Student: The target is the core-binding domain of the tyrosine recombinase XerD from Chlamydia pneumoniae: QFHTTILEQFSLFLSVDRGLCQQSIAAYRQDISSFLTISAISSPQDISQNSVYIFAEELYRRKEAETTLARRLIALKVFFLFLK

The starting nanobody, numbered sequentially along its chain, is: QVQLQESGGGLVQAGGSLRLSCAASGRTSSIDFMGWYRQAPGKEREFVATITGTGPAFYADSVKGRFTISRDNAKNTVYLQMNSLKPEDTAVYYCAALNLYDPSDLTSPAAVYDYWGQGTQVTVSS

Computed backbone of the complex, before any changes:
Amino acid sequence: QFHTTILEQFSLFLSVDRGLCQQSIAAYRQDISSFLTISAISSPQDISQNSVYIFAEELYRRKEAETTLARRLIALKVFFLFLK
Amino acid sequence: QVQLQESGGGLVQAGGSLRLSCAASGRTSSIDFMGWYRQAPGKEREFVATITGTGPAFYADSVKGRFTISRDNAKNTVYLQMNSLKPEDTAVYYCAALNLYDPSDLTSPAAVYDYWGQGTQVTVSS
Repeated sequence: QFHTTILEQFSLFLSVDRGLCQQSIAAYRQDISSFLTISAISSPQDISQNSVYIFAEELYRRKEAETTLARRLIALKVFFLFLK
Repeated sequence: QVQLQESGGGLVQAGGSLRLSCAASGRTSSIDFMGWYRQAPGKEREFVATITGTGPAFYADSVKGRFTISRDNAKNTVYLQMNSLKPEDTAVYYCAALNLYDPSDLTSPAAVYDYWGQGTQVTVSS
């Protein structure tokens, strides 16, 4: 599945290129898995500014705290670096 | 690069209103989030409000119901309408922006926002 494959590739990037520990990798992986699911991402072409807005809008509808949004936005920054 | 310029700060009496503006220029087409932070003397910078390009907004508990953030995407400008101002709102207010889709530096993303304005002083007199 696309999600499993991209998340495994992202986890390797975090470990090898960024040197992060397993707890940090698990947290990032969890945040990006949530993004992929909420924004219905099934291929790299589905990733866009609009998919970020869909994600943020759903967190708003769930009344998530700003600190949760902030953490997940940081994860997205790192994920988008990986995708380049 | 994105440049942010705040305006609209000033001196106002308690209970009054003020509207801050933040205009973004440069590579603005992929700005995803814009928001406001504030810093009072001797205190750490604190979150005030943030808004997405589609309009959902998030607020600090201390300003909910009194402050409203809004965005004019055509002008790449964000506004903070501040009503029922209190002396405790006295601070330098900073505009911040996040450009996820074309970020300038992700090697050490310790903070959510990559771009910051110079700040605008808001002083609320009793």

Tutor: Every structure and outcome we discuss is a computed prediction, untested by experiment.

Student: Assess whether Y101F in the binder damages binding to the target.

Tutor: It doesn't; predicted binding improves. In CDR3, the tyrosine rests against target S48 and F80. Phenylalanine keeps both and also reaches target I47, Q49 and V52, so dropping the hydroxyl may let the ring settle more fully into this partly nonpolar patch, at least in this background. This mutant becomes the template for further mutations.

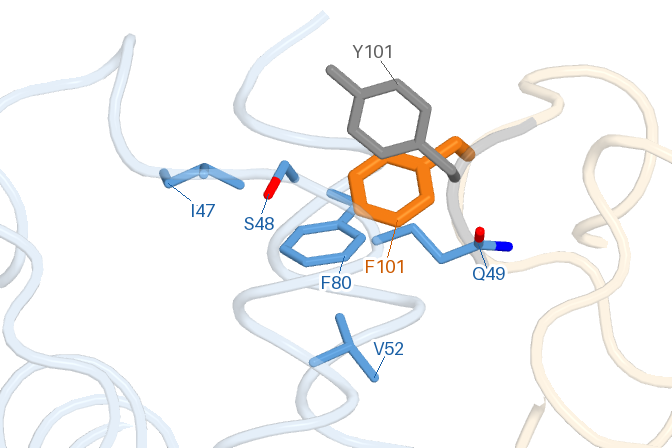
Y101F is shown with the old side chain in gray, the new one in orange, and target I47, S48, Q49, V52 and F80 in blue. Only one of the repeated predictions is pictured each time, with dashes for its possible hydrogen bonds; the discussion ignores those that don't recur across predictions.

Student: Does F58W undermine what the template already does well?

Tutor: No, it is predicted to build on it. The CDR2 phenylalanine contacts target L59, Y60 and L69. Tryptophan trades L59 for A56 and E66 and hydrogen-bonds to the backbone of target E64. Its larger ring and NH donor plausibly explain the gain, and W58 joins the template.

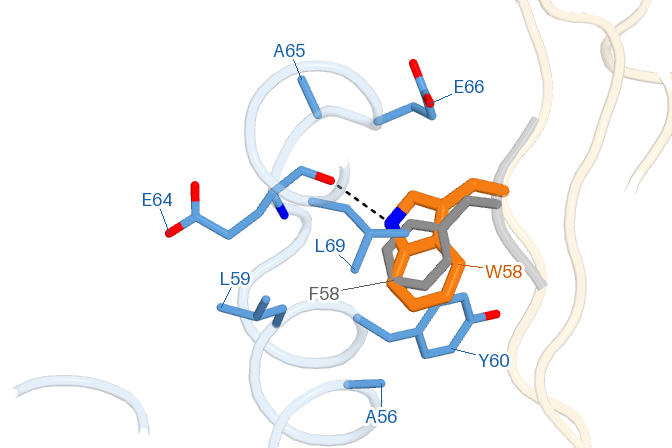
F58W is shown among target A56, L59, Y60, E64, E66 and L69.

Student: Does binding survive G53L/L100E/T107Q intact?

Tutor: No, it is predicted to weaken. L100 in CDR3 nestles among target V52, L76, K77 and F80, whereas glutamate finds no lasting contact. Binder L53 leans more firmly on target Y53 than glycine does, and position 107 stays off the interface. A charge facing a largely hydrophobic surface is my main suspect, though it isn't isolated here. The template stays.

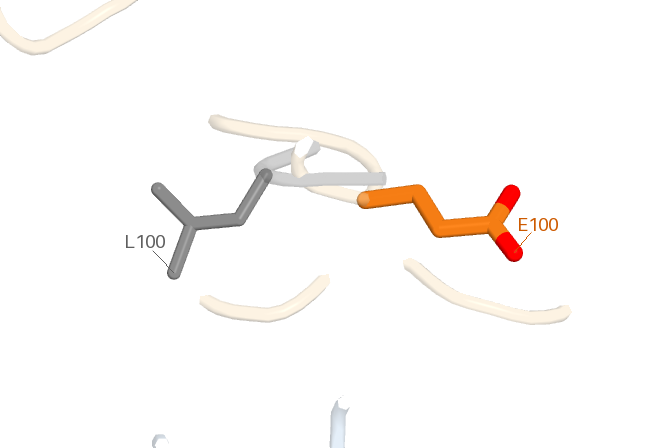
L100E is shown with the old binder laid onto the new pose.

Student: Does S104G/L106V/V112L make this a weaker binder?

Tutor: No, a stronger one in the predictions. Within CDR3, L106 only grazes the target, while valine sits against target I74 and K77. L112 covers target A70, L73 and I74 as valine does, though the backbone hydrogen bond to K77 goes. G104 comes just within reach of the target, and binder D105 gains a salt bridge to target R18. The loop may fit better overall, but no single mutation can take the credit. All three enter the template.

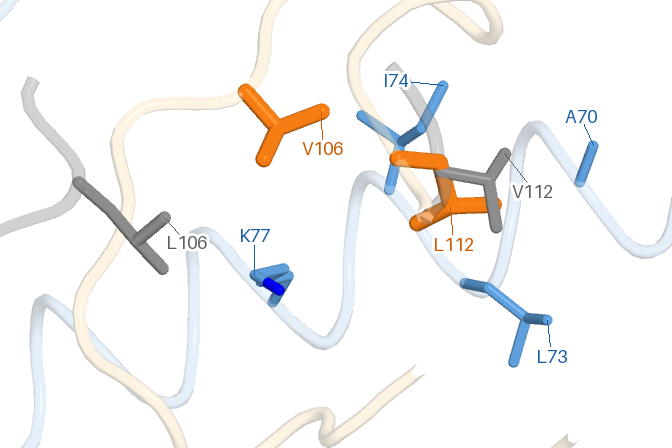
V112L and L106V are shown beside target A70, L73, I74 and K77.

Student: I only have budget for mutants that improve binding. Does N99H qualify?

Tutor: It doesn't; predicted binding goes down. N99 in CDR3 merely brushes target K77, and histidine has no stable partner. Elsewhere, backbone hydrogen bonds shift, binder L100 loses target L73, and the bridge to target R18 disappears. The effect may be indirect, since these contacts don't clearly explain it. We keep N99.

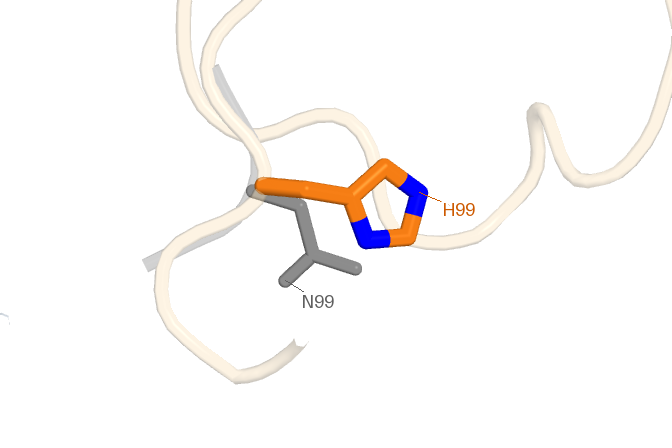
N99H is shown with no target residue close enough to draw.

Student: Assess whether D32S/W58F/F101Y damages binding.

Tutor: It does; predicted binding suffers badly. In CDR1, serine loses the hydrogen bond from D32 to target Q49. F58 gives up target A56 and the bond to the E64 backbone. Y101 hydrogen-bonds to the backbone of target S48 and Q49 but loses I47, V52 and K84. Weakening several anchors together may explain the large drop, and the template stands.

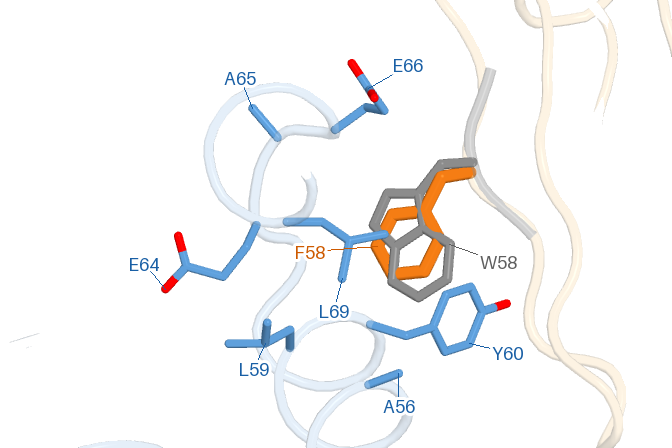
W58F is shown with target A56, L59, Y60, E64, E66 and L69.

Student: Does D32A/G53I/W58F undermine the template's strengths?

Tutor: Yes, severely, according to the predictions. Alanine cannot make the side-chain hydrogen bond to target Q49, and the backbone bonds from binder S29 and I31 to that residue vanish too. F58 again loses target A56 and E64. Binder I53 gains a hold on target Y53 while binder T52 loses its own. Both large drops thus pair a lost bond at position 32 with removal of W58. Nothing carries forward.

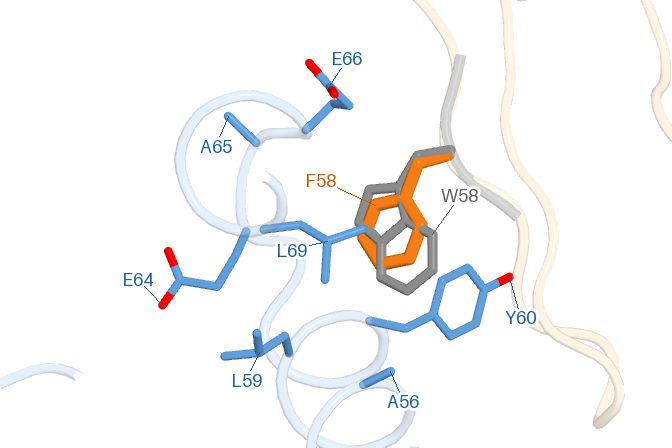
W58F is shown against target A56, Y60, E64, E66 and L69.

Student: Does binding survive D102F intact?

Tutor: Yes, predicted binding is about the same. D102 in CDR3 only skims target K77 and K84. With phenylalanine there is a backbone hydrogen bond to K77, but the ring finds no surface to cover, which suggests this side chain matters little. The template keeps D102.

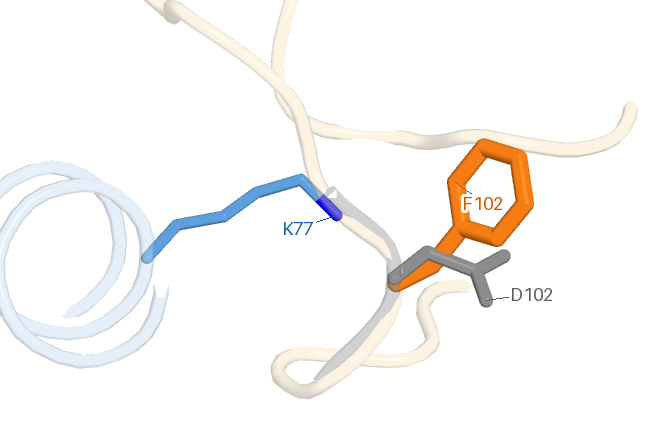
D102F is shown next to target K77.

Student: Does W58F/V106L/L112V make this a weaker binder?

Tutor: Yes, it is predicted to be weaker. All three restore starting residues. F58 loses target A56 and E64, and L106 contacts target L81 instead of I74 and K77. V112 retains its hydrophobic partners and regains the backbone bond to target K77, which is evidently not enough. This agrees with the earlier gains without separating them, so the template stays.

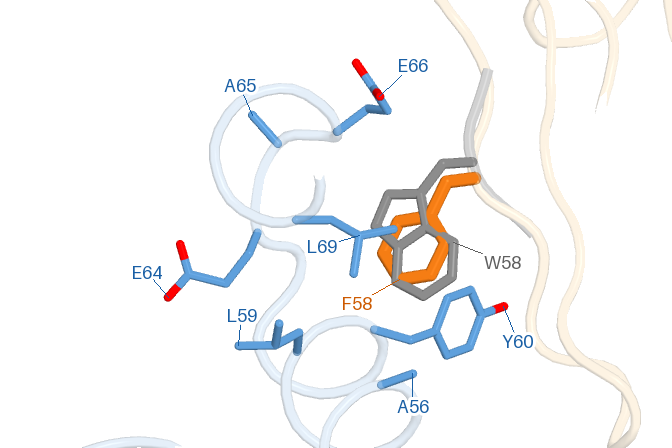
W58F is shown near target A56, L59, Y60, E64 and L69.

Student: My budget covers only improvements. Does D32S/P56A/L112A qualify?

Tutor: It doesn't; computed binding goes down. This time S32 preserves the hydrogen bond to target Q49. In CDR2, alanine keeps proline's contact with target Y60 but loses E57. A112 bonds to target K77 through the backbone but no longer covers A70, L73 and I74. Lost nonpolar contact from the smaller side chains is a likely cause. We keep the template.

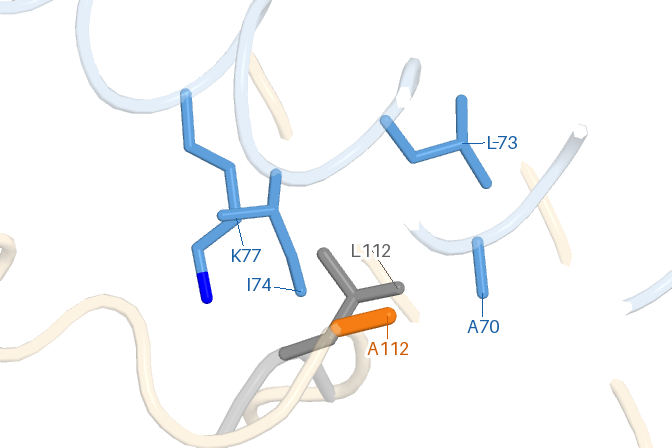
L112A is shown facing target A70, L73, I74 and K77.

Student: Assess whether D105E/L112Y/D114N damages binding.

Tutor: It does; modelled binding suffers. E105 keeps its charge yet loses the salt bridge to target R18, and neutral N114 gives up the one to target K77. Y112 meets the same target residues as leucine, although binder V106 loses target I74. Either the missing charge pairs or the bulkier ring could be responsible. None of these mutations is kept.

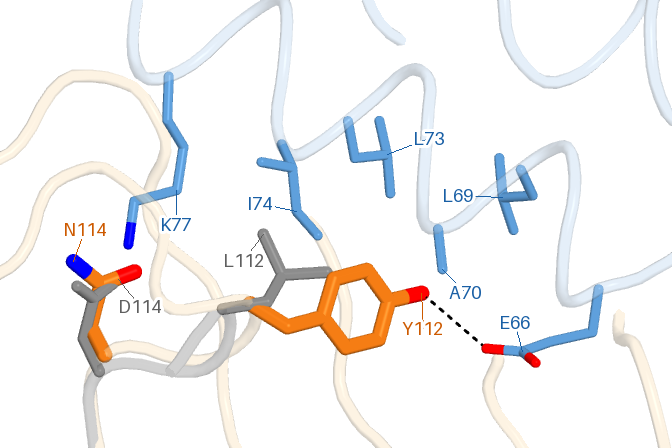
L112Y and D114N are shown with target E66, L69, A70, L73, I74 and K77.

Student: Does W58F/N99D/P103G undermine what the template does well?

Tutor: No, it is predicted to keep pace. F58 loses target A56, E64 and E66, while D99 and G103 remain as peripheral as the residues they replace. However, binder D102 gains a salt bridge and a backbone hydrogen bond to target K84, and binder G104 bonds backbone to backbone with target K77. An adjusted CDR3 may offset the loss of tryptophan. With no net gain, the template stays.

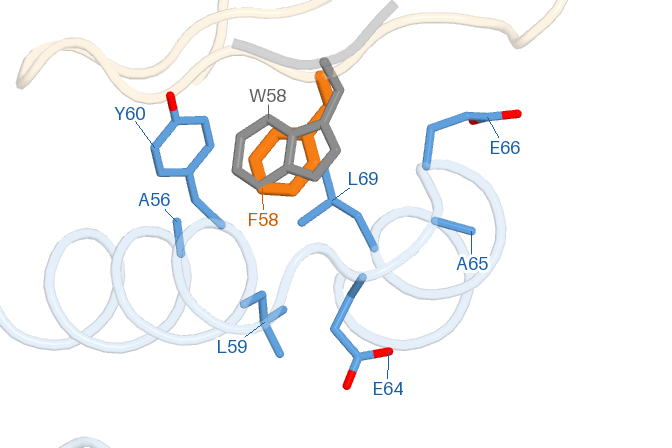
W58F is shown alongside target A56, L59, Y60, E64, E66 and L69.

Student: Does binding survive F101Y on its own?

Tutor: Yes, it is predicted to stay essentially intact. Tyrosine retains target I47, S48, Q49 and F80, loses V52 and K84, and hydrogen-bonds to the I47 backbone. Phenylalanine's earlier advantage therefore seems to depend on the surrounding sequence. The bridge from binder D105 to target R18 also goes without evident cost, so it looks dispensable. F101 remains in the template.

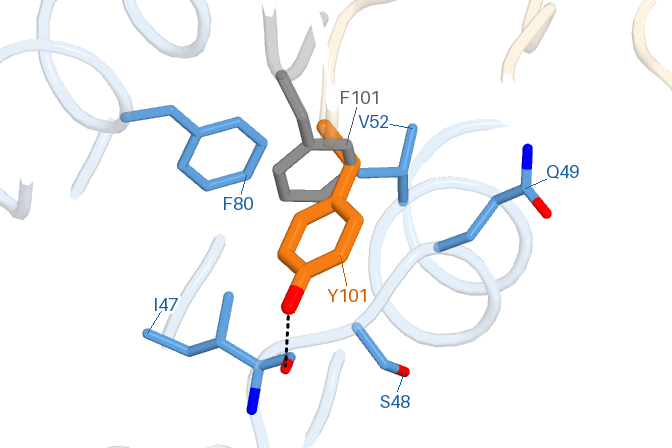
F101Y is shown among target I47, S48, Q49, V52 and F80.

Student: Does S30T/P56W/P103E make this a weaker binder?

Tutor: No, predicted binding is about unchanged. W56 lies against target E57 and Y60 just as proline does, so its bulk adds no partners, and binder T54 loses its hydrogen bond to E57. T30 stays in glancing contact with target Q49, as does E103 with target L81 and K84. These positions appear tolerant, and the template stands.

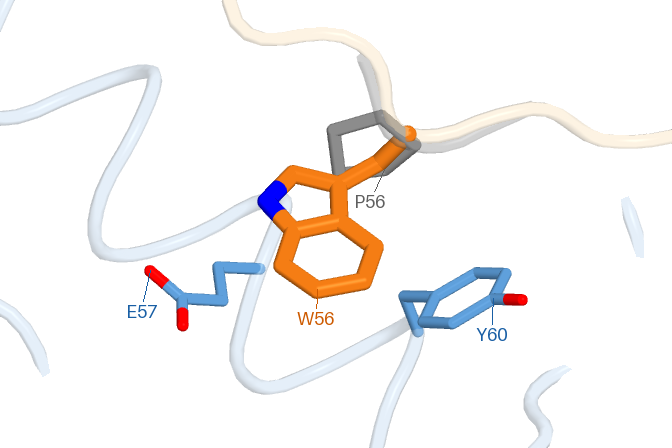
P56W is shown beside target E57 and Y60.

Student: If I can only pay for better binding, does G53I/W58F/D102R qualify?

Tutor: It doesn't; binding is expected to go down. I53 presses against target Y53, but binder I31, T52 and T54 lose interactions with target Q49, Y53 and E57, respectively. F58 lacks the contacts with target A56 and E64, and R102 hardly reaches target K77. Losing tryptophan and crowding CDR2 are both plausible causes. We keep the template.

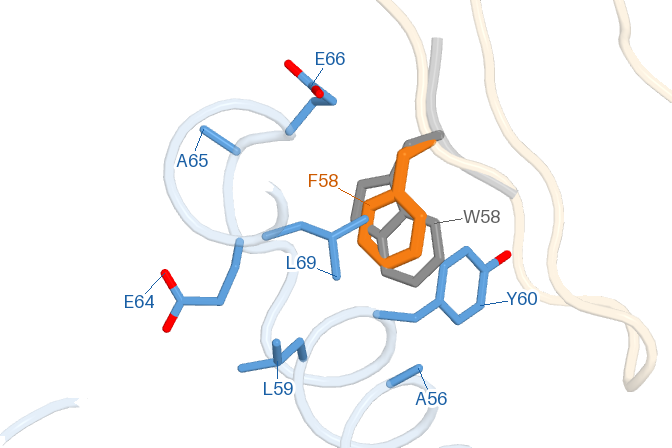
W58F is shown amid target A56, L59, Y60, E64, E66 and L69.

Student: Assess whether D102S damages binding.

Tutor: It doesn't; predicted binding is stable. Aspartate makes only faint contact with target K77 and K84, and serine only with K77. As with phenylalanine, removing this charge seems to matter little, and the template is unchanged.

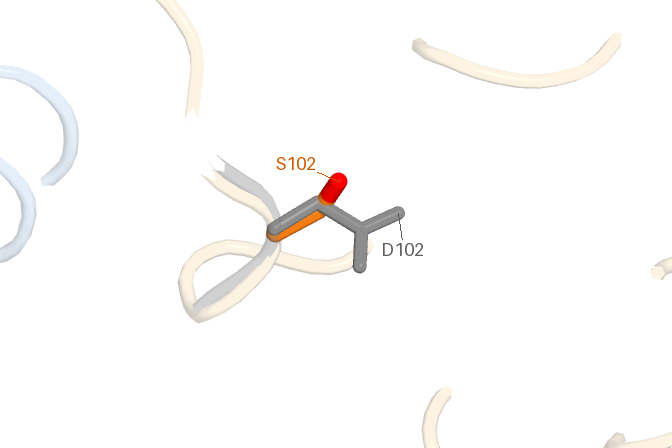
D102S is shown with no target residue near enough to draw.

Student: Which design ranks best overall?

Tutor: The template carrying F58W/Y101F/S104G/L106V/V112L, which is predicted to bind far better than the start and has a confidently modelled interface: QVQLQESGGGLVQAGGSLRLSCAASGRTSSIDFMGWYRQAPGKEREFVATITGTGPAWYADSVKGRFTISRDNAKNTVYLQMNSLKPEDTAVYYCAALNLFDPGDVTSPAALYDYWGQGTQVTVSS

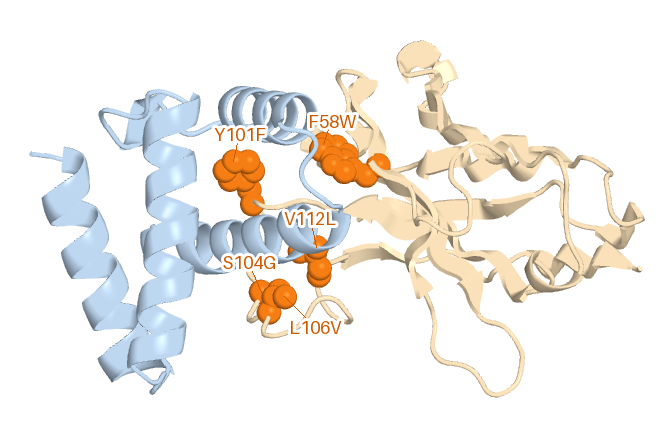
The whole complex is shown with the target in pale blue, the binder in pale orange, and side chains that differ from the start as orange spheres.

Student: What does this target want from a binder?

Tutor: The predictions favor hydrophobic coverage of its helices, supported by polar anchors. In CDR2, they favor tryptophan at 58, spanning target A56, Y60, E66 and L69 and bonding to the E64 backbone. In CDR3, they favor leucine at 100 against target V52, L73, L76 and F80, and an aromatic ring at 101, where phenylalanine matches or beats tyrosine. Aliphatic V106 and L112 cover the area around target I74, though their benefit appears only as a set with G104.

The favored polar anchors are a hydrogen bond from binder D32 to target Q49 and a salt bridge from binder D114 to target K77, both inferred from combined mutations. Binder positions 30, 102 and 103 look more forgiving.

The predictions argue against histidine at 99 and, in most backgrounds, against giving up W58. Less certainly, because other mutations accompany them, they also disfavor a negative charge at 100, bulky residues at 53, and alanine or tyrosine at 112.